# A nanobody against a MerR family transcriptional regulator from Salinisphaera

Target sequence: MSDIHAPSLVCEHLPGDHTVSLGQLARACDMHAEWIIELVEHGVIEPAARHRGPQDVTVWYFSTTHLVRARRAARLHRDLAVNTPGLALALELMDEITTLRAELDATRERTPPASARD

Starting nanobody, numbered sequentially like the target: EVQLVESGGGLVQPGGSLRLSCVGSGRTDDISVMGWYRQAPGQEPEFLARINIYGNIKYADSVKGRFTISRDLAKSTVYLQMDYLKPEDTAVYYCNARTLFEDGPAWGQGTQVTVSS

All structures and effects on binding described here come from computational prediction, not laboratory measurement.

## CDR3 and CDR1

The first mutant has phenylalanine in place of the nanobody's Leu100, and is predicted to boost binding. The starting design has no reliable docked position, whereas this one settles with Phe100 against the target's Met94 and Ile97 and its backbone hydrogen-bonded to target Arg101. The ring probably gives CDR3 a broad hydrophobic anchor. This becomes the best design so far.

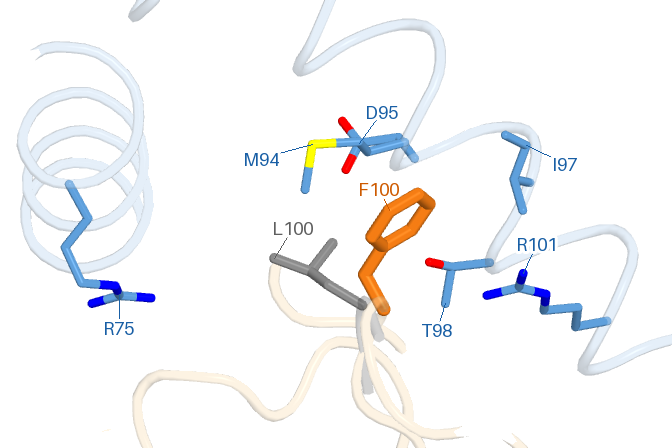
Phenylalanine in place of Leu100, with the old side chain gray, the new one orange, and target residues, including Met94, Ile97 and Arg101, blue. Here and below, any dashes link polar atoms that lie close in one sampled model; the text goes by what most predictions agree on, which may be fewer bonds.

Alanine in place of Ser32, in CDR1, is expected to reduce affinity sharply. The serine hydrogen-bonds to the target's Arg72 and rests against its Thr98. Alanine lacks the hydroxyl, though with no dependable placement for the mutant, the cause is uncertain.

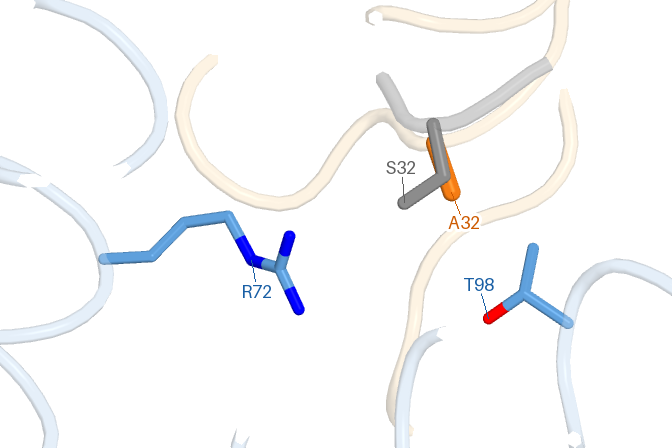
Alanine in place of Ser32, beside target Arg72 and Thr98.

With lysine in place of the nanobody's Asp30, binding is predicted to diminish greatly. Asp30 forms a salt bridge with target Arg75, and after the charge reversal the model cannot dock the nanobody convincingly. Repulsion from the target's arginines is a likely reason.

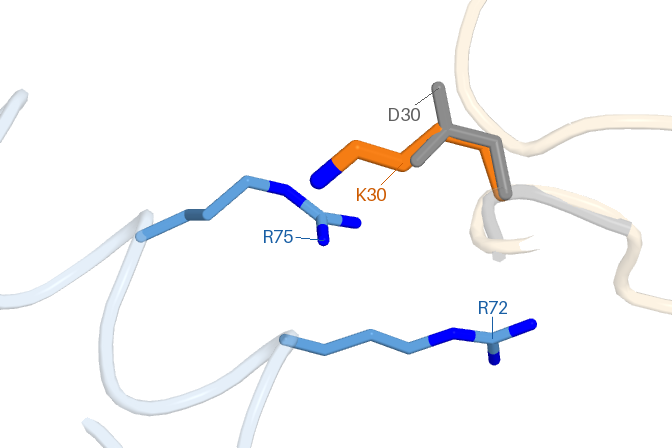
Lysine in place of Asp30, laid onto the earlier design's pose near target Arg72 and Arg75.

Threonine in place of the nanobody's Ser32 is expected to reduce affinity steeply. It retains a hydroxyl that could bond to target Arg72, yet no reliable complex emerges. A hydroxyl alone is evidently not enough, and the branched side chain may fit poorly.

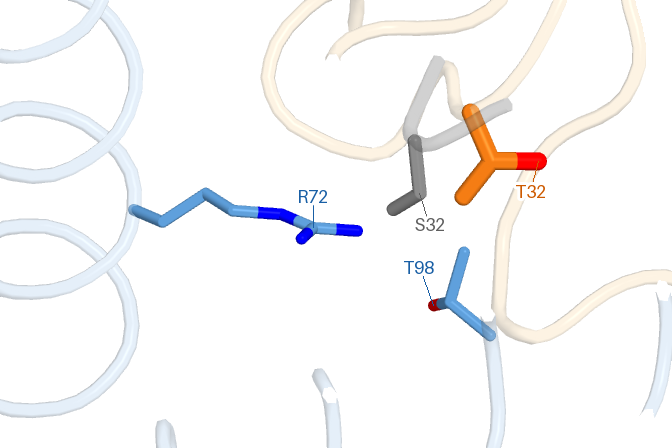
Threonine in place of Ser32, beside target Arg72 and Thr98.

Asparagine in place of Glu102, in CDR3, is predicted to diminish binding severely. The glutamate only grazes target Arg101, so its contacts do not explain why the mutant loses a well-defined position. Its negative charge may matter at longer range.

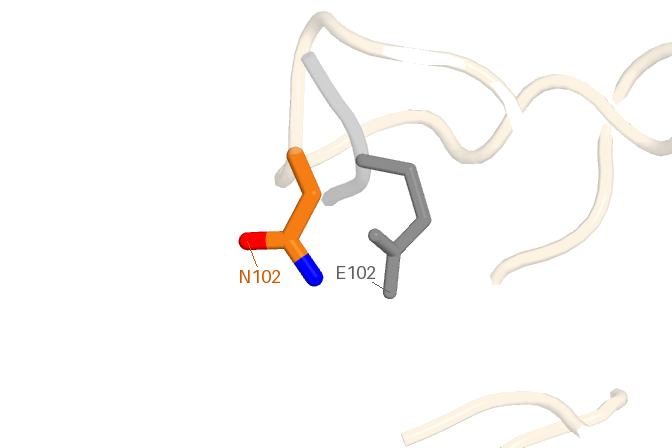
Asparagine in place of Glu102, with no target residue close enough to draw.

## CDR2

Tryptophan in place of the nanobody's Arg50 is expected to enhance affinity. The arginine lies against target Ala102 and Glu103, and the indole covers both plus Thr99, plausibly because a flat ring suits these small helical side chains.

The rest of the interface shifts too. The nanobody's Val33 and Ile53 gain packing on target Ala102 and Thr65, respectively, while its Tyr37 leaves target Ala106. Its Asp30 trades the salt bridge with target Arg75 for a backbone hydrogen bond to Arg72, so that bridge appears dispensable. The best design so far now carries Phe100 and Trp50.

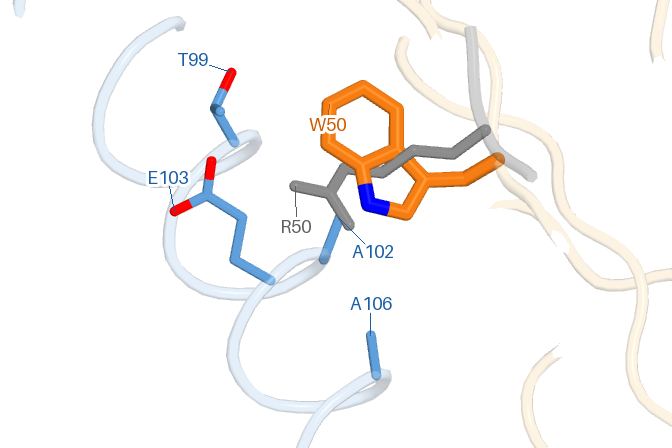
Tryptophan in place of Arg50, with target Thr99, Ala102, Glu103 and Ala106.

A mutant with histidine in place of Ile53 is predicted to diminish binding substantially. The nanobody's isoleucine packs against target Thr65 and Val68, with a backbone hydrogen bond to Thr65. Histidine merely brushes target Thr65, Arg72 and Asp95, and the nanobody's Tyr54 and Leu73 lose packing on target Thr65 and Thr64. A polar ring seems ill suited to this small hydrophobic patch.

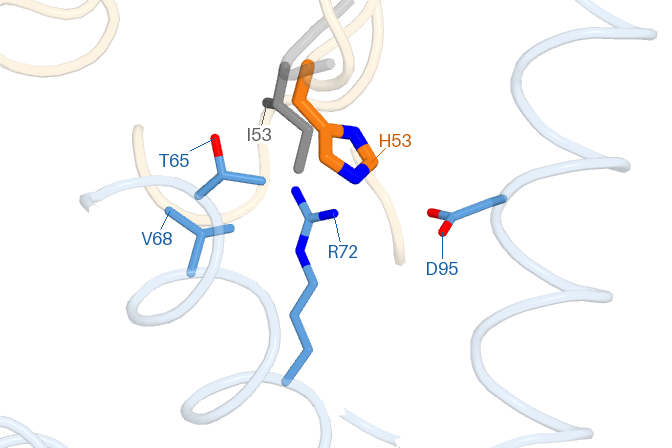
Histidine in place of Ile53, with target Thr65, Val68, Arg72 and Asp95.

Next door, phenylalanine in place of Tyr54 is expected to reduce affinity. The tyrosine lies against the target's Thr65, Arg69 and Asp95 and hydrogen-bonds to the last two. Phenylalanine keeps only the packing on Asp95, and the nanobody's backbone bonds to target Thr65 and Arg72 also go, despite some new CDR1 contacts. The hydroxyl probably holds the ring between its charged partners.

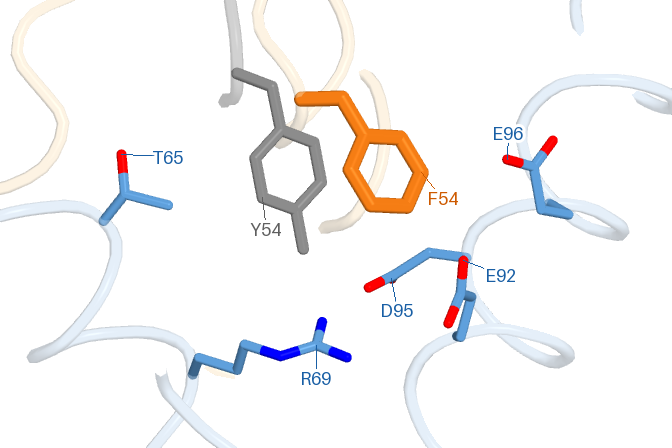
Phenylalanine in place of Tyr54, with target Thr65, Arg69 and Asp95.

## CDR3 along the target's long helix

Lysine in place of the nanobody's Arg98 leaves predicted binding about the same. Both side chains lie against target Arg101 and form a salt bridge with its Asp105, so either positive group seems to serve. Other salt bridges come and go, and Arg98 stays.

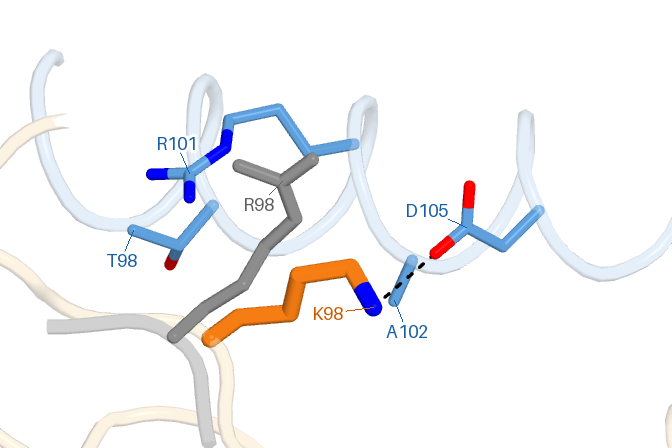
Lysine in place of Arg98, with target Arg101 and Asp105.

Affinity is expected to be greatly reduced by arginine in place of the nanobody's Phe100. In the best design so far, the ring nestles against target Arg72, Leu91 and Met94, but the mutant cannot be placed with confidence. A positive charge is probably unwelcome on this hydrophobic surface, especially beside another arginine.

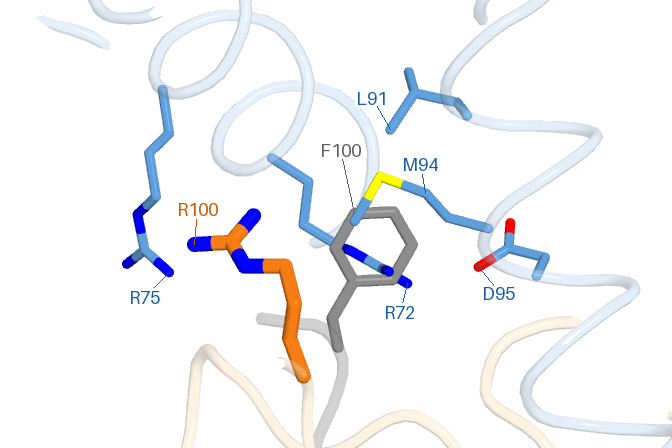
Arginine in place of Phe100, with target Arg72, Leu91 and Met94.

Methionine in place of the nanobody's Asp103 makes no appreciable difference to predicted affinity. A salt bridge with target Arg101 gives way to packing against the same residue, suggesting that this charge pair contributes little or is easily replaced. Asp103 is retained.

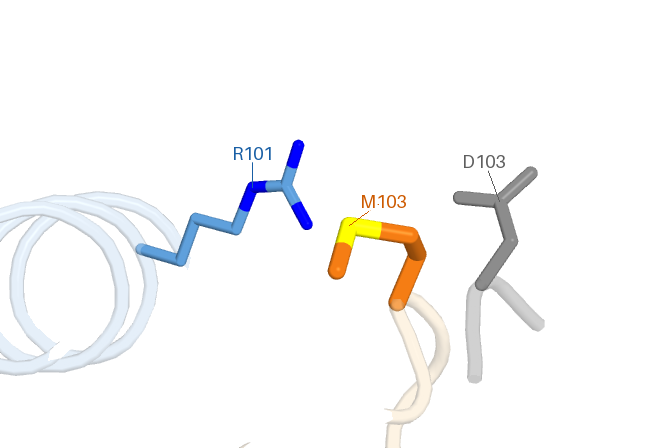
Methionine in place of Asp103, beside target Arg101.

Glutamine in place of the nanobody's Phe100 is predicted to diminish binding markedly. It still meets target Arg72 and Met94 but misses Leu91. The nanobody's Phe101 also comes off target Arg72 and Leu76, and its Ile53 loses packing on target Thr65. Even a neutral polar group seems a poor substitute for the ring.

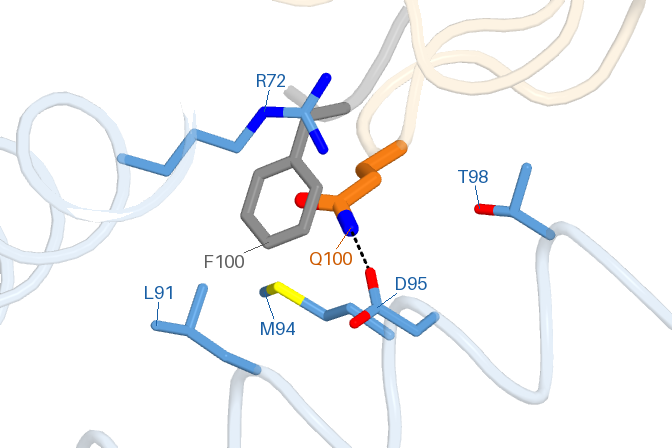
Glutamine in place of Phe100, with target Arg72, Leu91 and Met94.

## Where CDR1 and CDR3 meet the target

Methionine in place of the nanobody's Val33 is expected to reduce affinity. Valine touches target Ala102, and the longer side chain reaches Thr98 as well. The nanobody's Arg98 gains packing, but its Ser32 and Ile53 lose theirs on target Thr98 and Thr65. The extra bulk may nudge neighbors out of position.

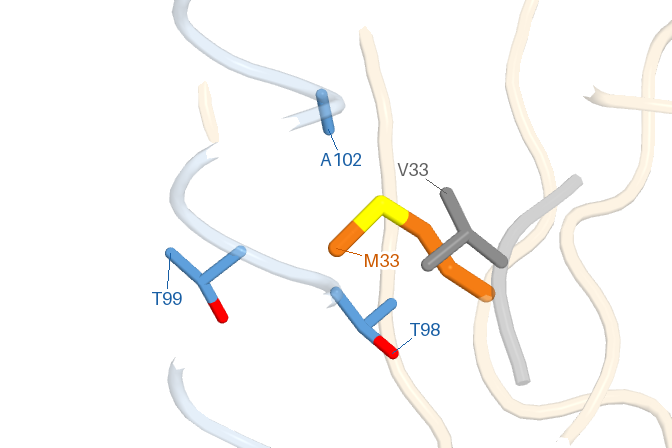
Methionine in place of Val33, with target Thr98 and Ala102.

For isoleucine in place of the nanobody's Phe100, the prediction is greatly diminished binding. Like glutamine, it keeps target Arg72 and Met94 but falls short of Leu91, and the neighboring Phe101 again leaves target Arg72. Given the starting leucine too, hydrophobicity alone looks insufficient, and the ring's shape and reach probably matter.

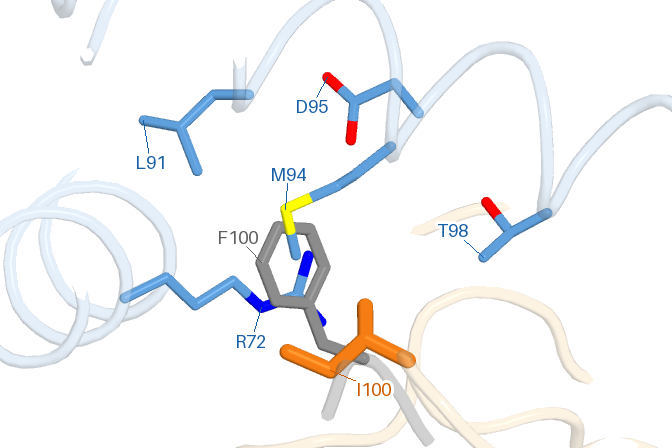
Isoleucine in place of Phe100, with target Arg72, Leu91 and Met94.

Glycine in place of the nanobody's Ser32 is expected to leave affinity essentially unchanged, and serine stays. Glycine loses the hydrogen bond to target Arg72 and hardly meets Thr98, while the nanobody's Asp30 and Tyr37 regain bonds to target Arg75 and Ala106. The serine's bond is therefore not essential here. Glycine's flexibility may allow an adjustment that alanine and threonine cannot make, although those were tried before Trp50 was present.

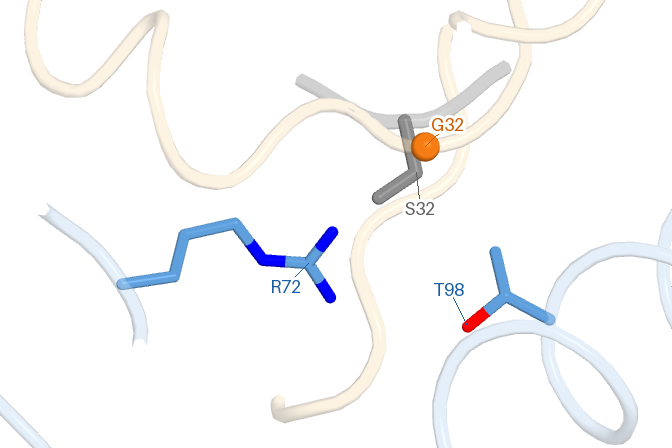
Glycine in place of Ser32, beside target Arg72 and Thr98.

Glutamate in place of the nanobody's Asp29 is predicted to diminish binding. The backbone hydrogen bond to target Arg72 survives, but the salt bridge with Arg71 does not, and the nanobody's Ile53 loses packing on target Thr65. Its Asp30 pairs with target Arg75, apparently without compensating. The extra methylene probably misplaces the charge.

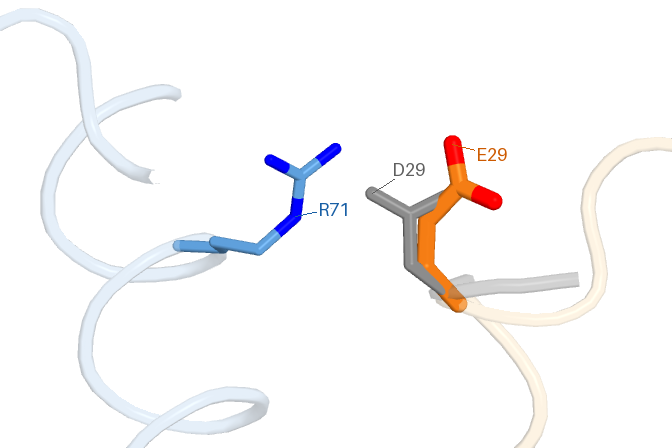
Glutamate in place of Asp29, beside target Arg71.

Threonine in place of the nanobody's Ile31 is expected to enhance affinity, and the substitution is kept. Both residues bond to target Arg72 through the backbone. Elsewhere, the nanobody's Arg98 gains packing on target Ala102, while its Asp30 and Asp103 lose bonds to target Arg72 and Arg101. These contacts do not clearly explain the gain, though a smaller, polar side chain may suit the loop better.

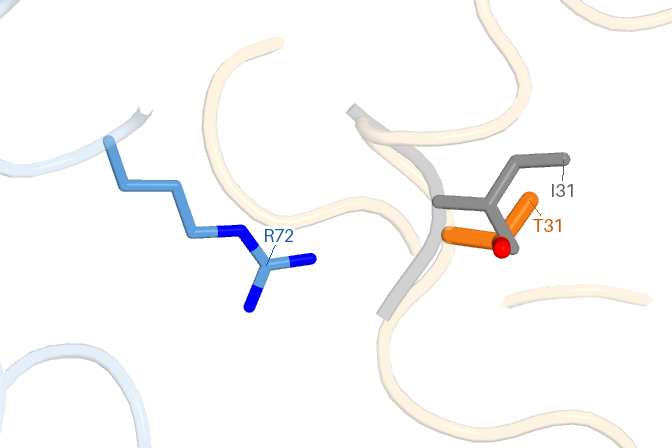
Threonine in place of Ile31, beside target Arg72.

## The whole interface

The best design overall combines Thr31, Trp50 and Phe100. It docks with confidence and is predicted to bind far better than the starting nanobody.

Final sequence: EVQLVESGGGLVQPGGSLRLSCVGSGRTDDTSVMGWYRQAPGQEPEFLAWINIYGNIKYADSVKGRFTISRDLAKSTVYLQMDYLKPEDTAVYYCNARTFFEDGPAWGQGTQVTVSS

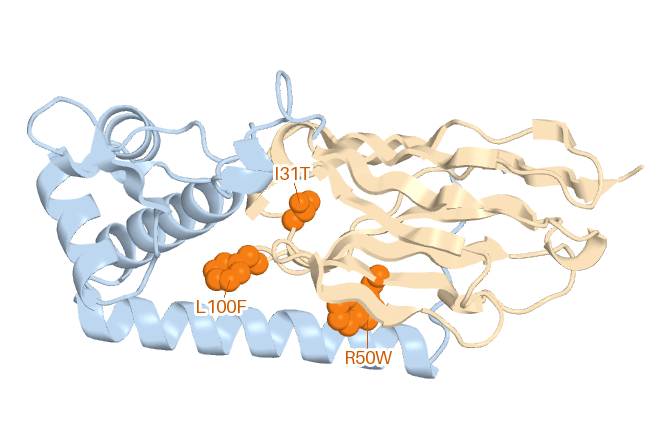
The final complex, with the target pale blue, the nanobody pale orange and the side chains that differ from the start as orange spheres.

The predictions favor aromatic rings on the target's helices. The nanobody's Phe100 covers target Arg72, Leu91, Met94 and Asp95, while its Phe101, never varied, lies against target Arg72, Arg75, Leu76 and Met94. Tryptophan suits nanobody position 50, over target Thr99 and Glu103. CDR2 also does best with hydrophobic Ile53 against target Thr65 and Val68, and with Tyr54 hydrogen-bonding to target Arg69 and Asp95.

In CDR1, the predictions favor compact side chains: aspartate at 29 to pair with target Arg71, threonine at 31, serine or glycine at 32, and valine at 33. In CDR3, either arginine or lysine at 98 can pair with target Asp105, and position 103 tolerates methionine.

The nanobody substitutions they disfavor are aliphatic, polar or charged residues at 100, histidine at 53, removal of the hydroxyl at 54, longer side chains at 29 or 33, and alanine or threonine at 32. Against this arginine-rich surface, they also argue against reversing the charge at 30 or replacing Glu102 with neutral asparagine.